Researcher: How does a nanobody grip a mostly helical surface where alanines and leucines lie among long, positively charged lysines and arginines? That is the problem at this site on a bacterial plasmid stabilization system protein.

The target is: MSHMFALRFAKSAAKGLARMPQGTARRMLGELKTIAADPAAYRGDWKPLQGSPFWRLRVGDWRAICEVQRGELVLLVVKVAPRGDVYK

The starting nanobody is: EVQLVESGGGLVQPGGSLTLSCAASGFTSNYIVMAWYRQAPGKKRELVAGVLSDGDTFYMDSVKGRFTISRDNAKNSVYLQMNSLRAEDTAVYYCAAIVEIRIPKFYWYWGQGTLVTVSS

Predicted starting complex, target first:
Amino acid sequence: MSHMFALRFAKSAAKGLARMPQGTARRMLGELKTIAADPAAYRGDWKPLQGSPFWRLRVGDWRAICEVQRGELVLLVVKVAPRGDVYK
Amino acid sequence: EVQLVESGGGLVQPGGSLTLSCAASGFTSNYIVMAWYRQAPGKKRELVAGVLSDGDTFYMDSVKGRFTISRDNAKNSVYLQMNSLRAEDTAVYYCAAIVEIRIPKFYWYWGQGTLVTVSS
């Protein structure tokens, strides 16, 4: 059974979305909505980060770092940044 | 229906001040960010300032210390106080918001814009 996750944004991720090029930000928000609706069925550029509880969504030159909180049914977007800055 | 309506644009001299207003309807606290953007002719739309639902604010570097964004929850409005205006601040200013309509769906909404002209 698929569960719908609530999509939530940390402060740094919200600021990142606002700073992105508008077209890329709309596409990233669209992909995040799709992941939250059914993470197991998502087939885009969404991968776990080795050695951590985090996942990464890639859209163009931008990355979203996310945590899937299964107990709370929350997909928390922790950070949104361009490729070179996402881990800083 | 979500709507954002800007007002307060106009002609102002360099060094002058202007306050932009954005009246929001169709949502109250269910947004990630409300922000002001601007677009000068022939240039890409750029972020100016934003406010998060918890009240935290942020600015592009070129307006820090000159512009202040604020939120008035009672009037469901966001303001941009612009001081020490320069010719390069000339642009159409847009109010925008990322709003949660239904879990997990968030959407961008935009106003129609208000023109700010900084000229002698």

Modeller: All structures and outcomes here are computed rather than measured, so real binding may differ. Numbering runs sequentially along each chain, not by an antibody scheme. At the start, the binder's CDR1 touches target F9, CDR2 meets target K11, A14 and K15, and CDR3 covers target L17, A25 and L29. Framework residues reach target A18, R19 and Q22.

Researcher: Each trial is compared with the best design so far, the parent. What does P to Y at position 104, in CDR3, do?

Modeller: The modelled interface holds about level, and the edit is not kept. The proline only grazes target K33, whereas tyrosine lies against target M4, F5 and A6 and hydrogen-bonds to the F5 backbone. Binder D56 also gains a salt bridge to target K11. The contacts do not explain why these additions bring no benefit.

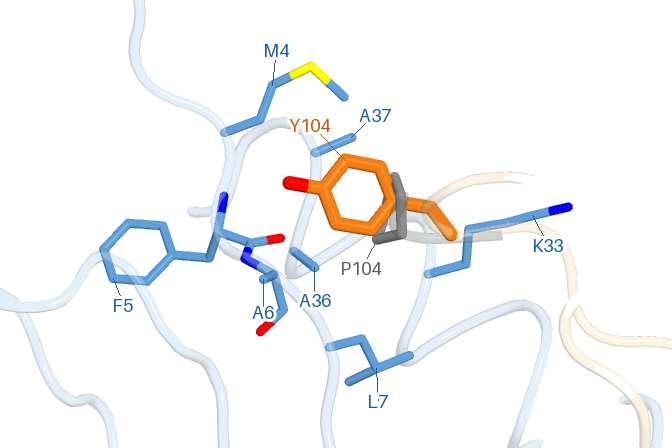
P to Y at position 104 near target M4, F5, A6 and K33, with the old side chain gray, the new one orange and target residues blue. Each close-up shows one of several predicted models, with close polar atoms joined by dashes; the description keeps to bonds found in a majority of the models.

Researcher: What about I to E at position 32, in CDR1?

Modeller: It is predicted to destabilize the complex greatly. Isoleucine rests against target F9, and with glutamate the binder has no reliable placement. A charged carboxylate is probably a poor partner for that nonpolar ring.

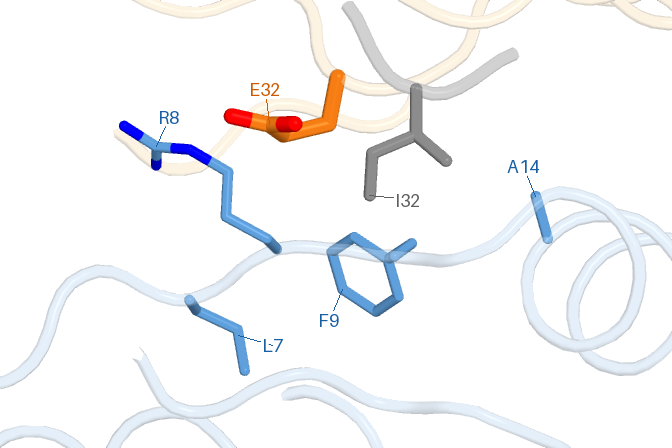
I to E at position 32, with target L7, R8, F9 and A14.

Researcher: And I to V at position 32?

Modeller: The modelled interface improves, making this the parent. Valine keeps target F9 and adds target L29. Binder L52 also reaches F9, while binder E100 and F106 meet target K33. A smaller side chain that stays nonpolar may let the neighbouring loops settle closer.

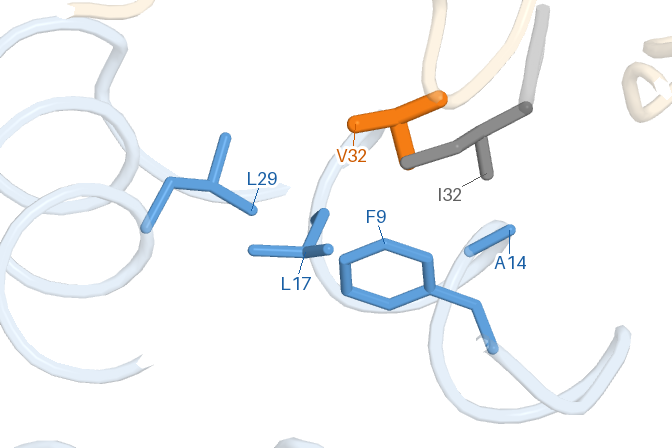
I to V at position 32, with target F9, A14, L17 and L29.

Researcher: What happens with W to N at position 108, in CDR3?

Modeller: This variant is expected to be a much weaker binder. Tryptophan spans target L17, A18, Q22 and A25, and with asparagine no dependable bound arrangement emerges. A small polar amide presumably cannot replace that broad ring surface.

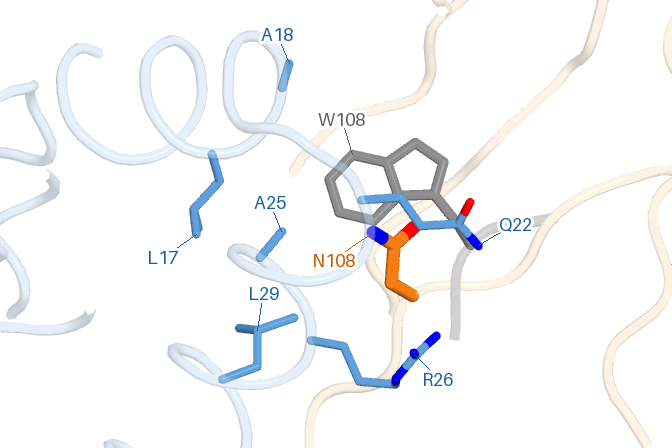
W to N at position 108, with target L17, A18, Q22 and A25.

Researcher: How about F to W at position 58, in CDR2, together with Y to Q at position 107, in CDR3?

Modeller: The modelled interface deteriorates sharply. In the parent, binder F58 lies on target A14 and K15, and binder Y107 just brushes target R26. The variant cannot be placed with confidence, and this trial alone cannot divide the blame between the edits.

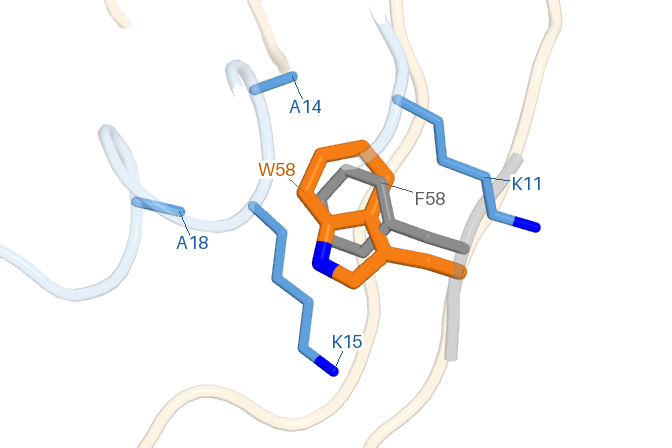
F to W at position 58, with target K11, A14, K15 and A18.

Researcher: What comes of R to S at position 102, in CDR3?

Modeller: The edit is predicted to stabilize the complex and is carried forward. Neither residue touches the target steadily, but the binder shifts. Its D54 and D56 form salt bridges with target K11, and its V32 meets target A14. Binder L52 loses target F9 and A14, and binder F58 also loses A14. Removing a positive charge may help against this basic surface, though the effect appears indirect.

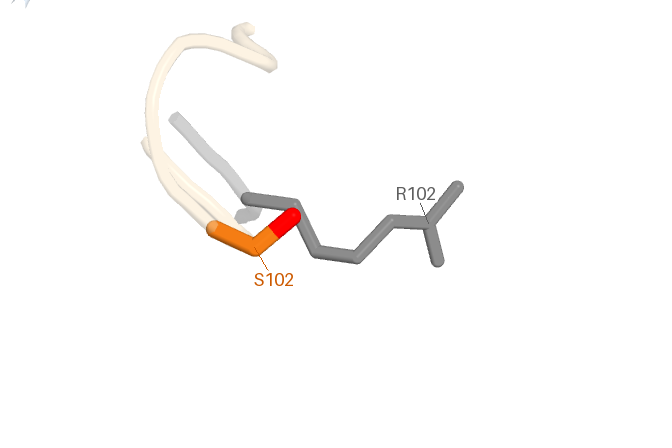
R to S at position 102, with the old binder laid onto the new pose and no target residue close enough to draw.

Researcher: And next door, I to M at position 103?

Modeller: Predicted stability is about unchanged, so the parent stays. Isoleucine touches target A6, and the flexible methionine extends to target M4 and F5 as well. Binder D56 loses its salt bridge to target K11, which may offset the gain.

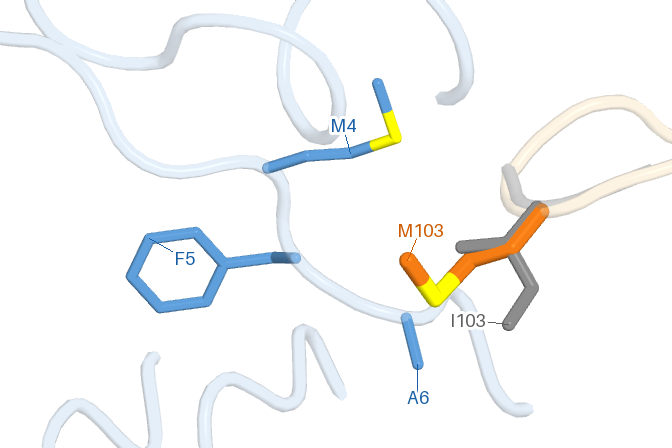
I to M at position 103, with target M4, F5 and A6.

Researcher: What about I to F at position 103?

Modeller: That is expected to give a stronger binder, and it becomes the parent. The pose shifts, and phenylalanine lies on target K33 and A37 instead of A6. Its ring plausibly suits the lysine's carbon chain and the alanine's methyl group. Binder L52 regains target F9 and A14, while binder V32 loses A14. The salt bridges to target K11 go, though binder D56 now rests against that lysine.

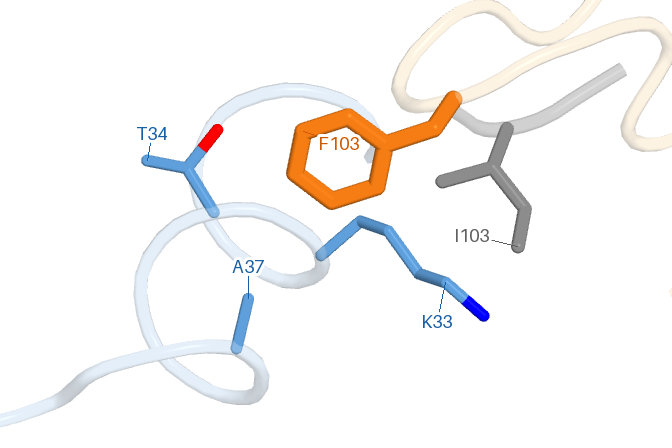
I to F at position 103, with target K33, T34 and A37 and the old binder laid onto the new pose.

Researcher: On this parent, what does W to N at position 108 do?

Modeller: It is predicted to destabilize the complex, though less severely than before. Tryptophan here covers target L17, Q22, A25, R26 and L29, while asparagine only skims A25 and L29. The binder moves, gaining among other contacts a hydrogen bond from its R45 to target Q22, but its Y37 and L52 lose packing. The gains apparently do not make up for the missing ring.

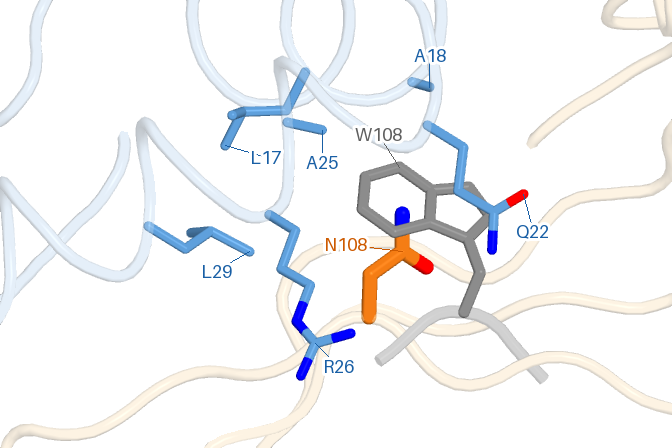
W to N at position 108, with target L17, Q22, A25, R26 and L29.

Researcher: And F to W at position 58 by itself?

Modeller: A far weaker binder is expected. Tryptophan keeps target K15 and trades A14 for K11 and A18. In the binder's framework, Y37 loses its packing against target A18, and M60 comes away from target K15 and R19. The larger ring may be displacing its neighbours.

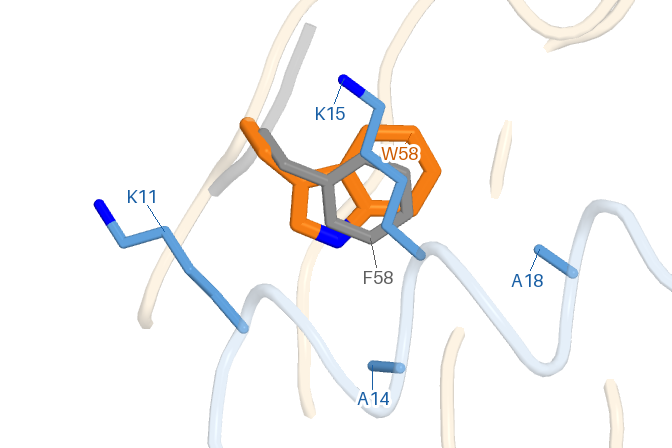
F to W at position 58, with target K11, A14, K15 and A18.

Researcher: What is the effect of D to E at position 56, in CDR2?

Modeller: The modelled interface deteriorates badly. Aspartate leans on target K11, whereas glutamate forms salt bridges with target K11 and K15, and binder D54 also pairs with K11. But the binder shifts, pulling its L52 off target F9 and A14 and moving its F58 from target A14 to A18. Salt bridges, which compete with water, may not repay that disturbed packing.

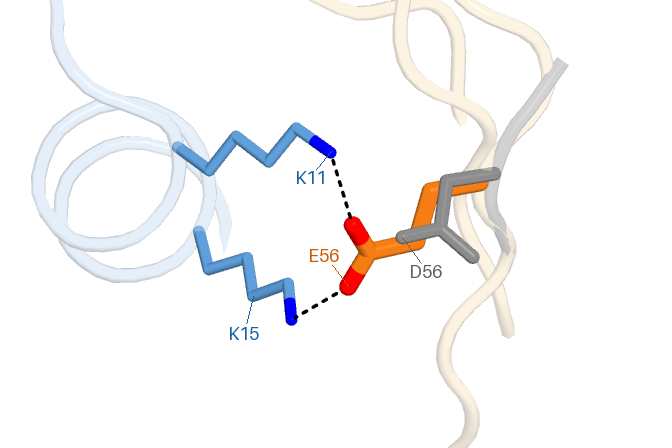
D to E at position 56, with target K11 and K15 and the old binder laid onto the new pose.

Researcher: How does W to T at position 108 fare?

Modeller: It is predicted to destabilize the complex severely, leaving no trustworthy pose. Threonine is probably too short to cover the stretch from target L17 to L29 as tryptophan does.

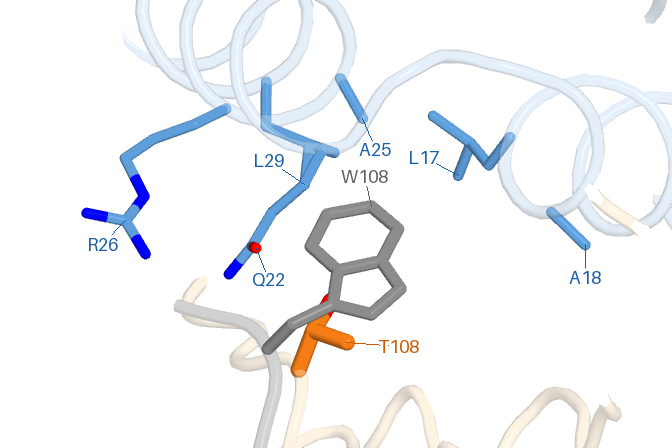
W to T at position 108, with target L17, Q22, A25, R26 and L29.

Researcher: And F to E at position 58?

Modeller: The variant is expected to be a much weaker binder, and its position on the target becomes uncertain. Phenylalanine sits on target A14 and K15. Glutamate could in principle pair with the lysine, but this spot seems to need a nonpolar face more than an opposite charge.

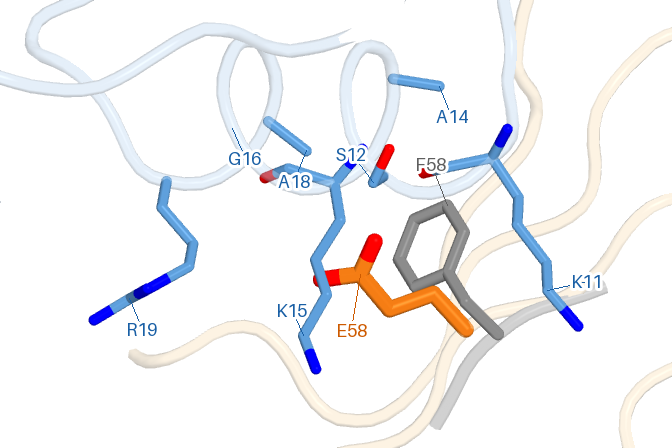
F to E at position 58, with target K11, A14, K15 and R19 and the variant laid onto the parent's pose.

Researcher: What about E to Q at position 100, in CDR3?

Modeller: A large destabilization is predicted, with no reliable bound structure. Glutamate both lies against target K33 and forms a salt bridge with it. Glutamine has nearly the same shape but is neutral, which suggests that the charge matters here.

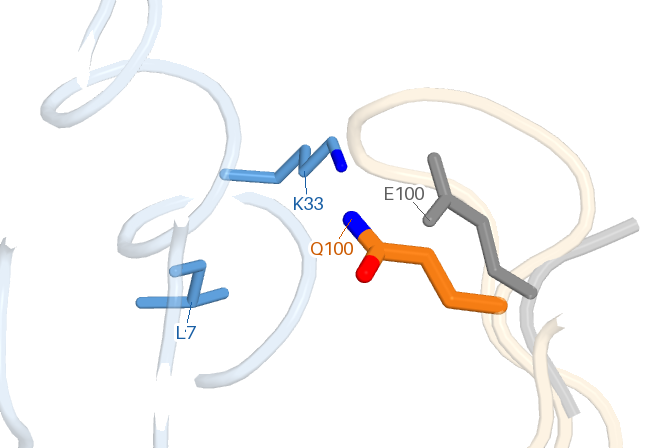
E to Q at position 100, with target L7 and K33 and the variant laid onto the parent's pose.

Researcher: What follows from F to S at position 106, in the same loop?

Modeller: The modelled interface deteriorates greatly. Phenylalanine bridges target L29 and K33, while serine makes no lasting contact. The binder repositions, gaining a salt bridge from its D54 to target K11, but its L52 leaves target F9 and A14. The ring probably helps anchor CDR3 to the helix.

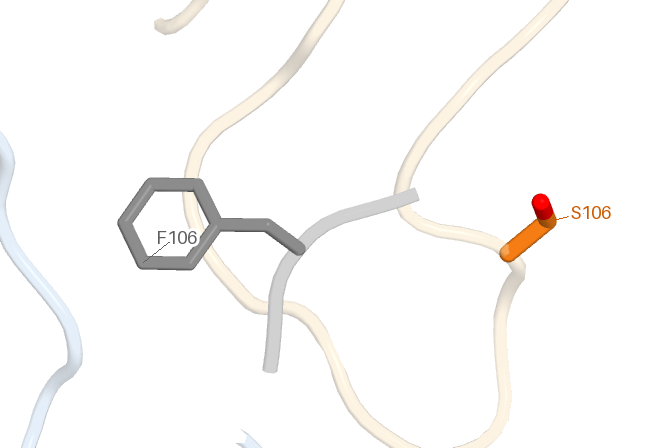
F to S at position 106, with the old binder laid onto the new pose and no target residue close enough to draw.

Researcher: And L to M at position 52, in CDR2, combined with W to Q at position 108?

Modeller: Together they are expected to make a far weaker binder. Leucine touches target F9, K11 and A14, of which methionine keeps only A14. Glutamine retains only target Q22. The pose shifts, and framework packing on target A18 and R19 thins. Both edits shed contacts, so neither can be singled out.

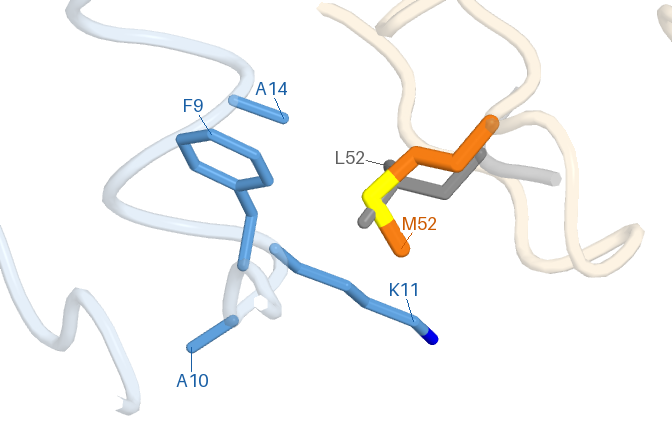
L to M at position 52, with target F9, A10, K11 and A14.

Researcher: What does W to Y at position 108 do?

Modeller: It is predicted to destabilize the complex heavily. Tyrosine holds target Q22, A25 and R26 but loses L17 and L29. An aromatic ring alone seems insufficient, and the hydroxyl may be poorly accommodated near those leucines.

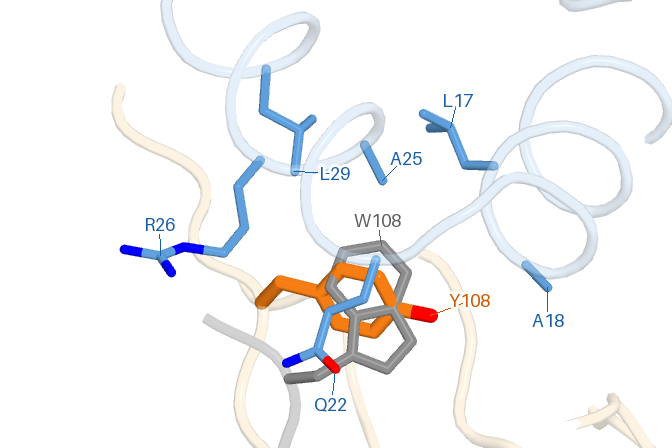
W to Y at position 108, with target L17, Q22, A25, R26 and L29.

Researcher: How about Y to N at position 107 with W to F at position 108?

Modeller: The modelled interface improves, and both edits enter the parent. Asparagine, like the tyrosine it replaces, only grazes target R26. Phenylalanine keeps target Q22, A25 and R26 and gives up L17 and L29, while binder I98 picks up target L17 and binder V33 meets target A14. Tyrosine at 108 touches the same residues, so the ring's own contacts do not explain the difference. Lacking the hydroxyl may help, but neither edit is tested alone.

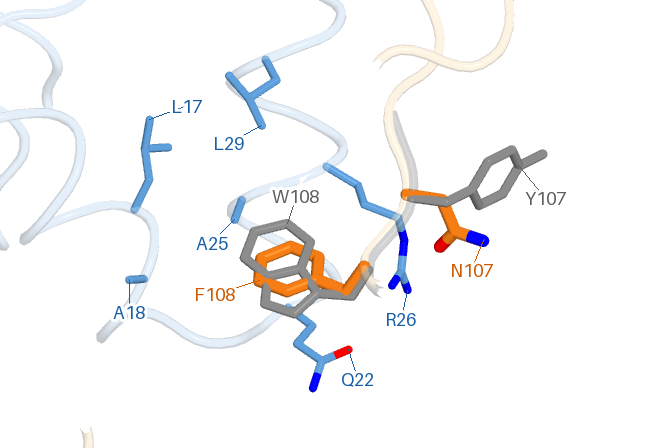
W to F at position 108 and Y to N at position 107, with target L17, Q22, A25 and R26.

Researcher: And V to Y at position 33, in CDR1?

Modeller: This is expected to be a much weaker binder, with no convincing placement. Valine fits against target A14, where a bulky tyrosine probably has no room.

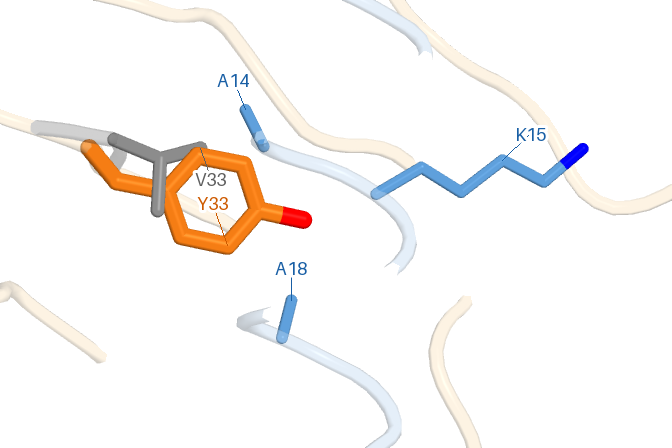
V to Y at position 33, with target A14, K15 and A18 and the variant laid onto the parent's pose.

Researcher: Which design comes out best overall?

Modeller: The one carrying V32, S102, F103, N107 and F108. It is expected to be a far stronger binder than the start, and its interface is predicted with confidence.

Its sequence is: EVQLVESGGGLVQPGGSLTLSCAASGFTSNYVVMAWYRQAPGKKRELVAGVLSDGDTFYMDSVKGRFTISRDNAKNSVYLQMNSLRAEDTAVYYCAAIVEISFPKFNFYWGQGTLVTVSS

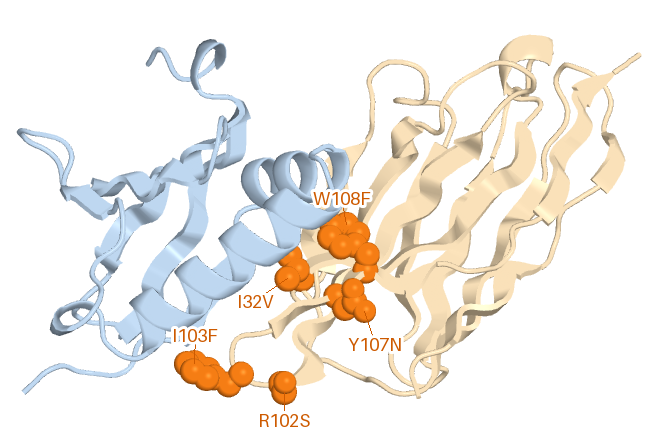
The whole final complex, with the target pale blue, the binder pale orange and side chains that differ from the start as orange spheres.

Researcher: So what does this target want from a binder?

Modeller: The predictions favor closely sized nonpolar side chains. In CDR1 and CDR2, that means valines at 32 and 33 against target F9 and A14, leucine at 52 on the same patch, and phenylalanine at 58 over target A14 and K15. The binder's framework Y37, L47, M60 and W110 extend the interface along target K15, A18, R19 and Q22.

In CDR3, they favor phenylalanines at 103 and 106 around target K33, with a negative charge at 100 to pair with it. Position 108 is best served by a largely nonpolar ring, either tryptophan or phenylalanine alongside N107.

They argue against glutamate at 32 or 58, extra bulk at 33 or 58, small polar residues at 106 or 108, and tyrosine at 108. Although the site is rich in positive charge, they also disfavor adding salt bridges at the expense of nonpolar packing.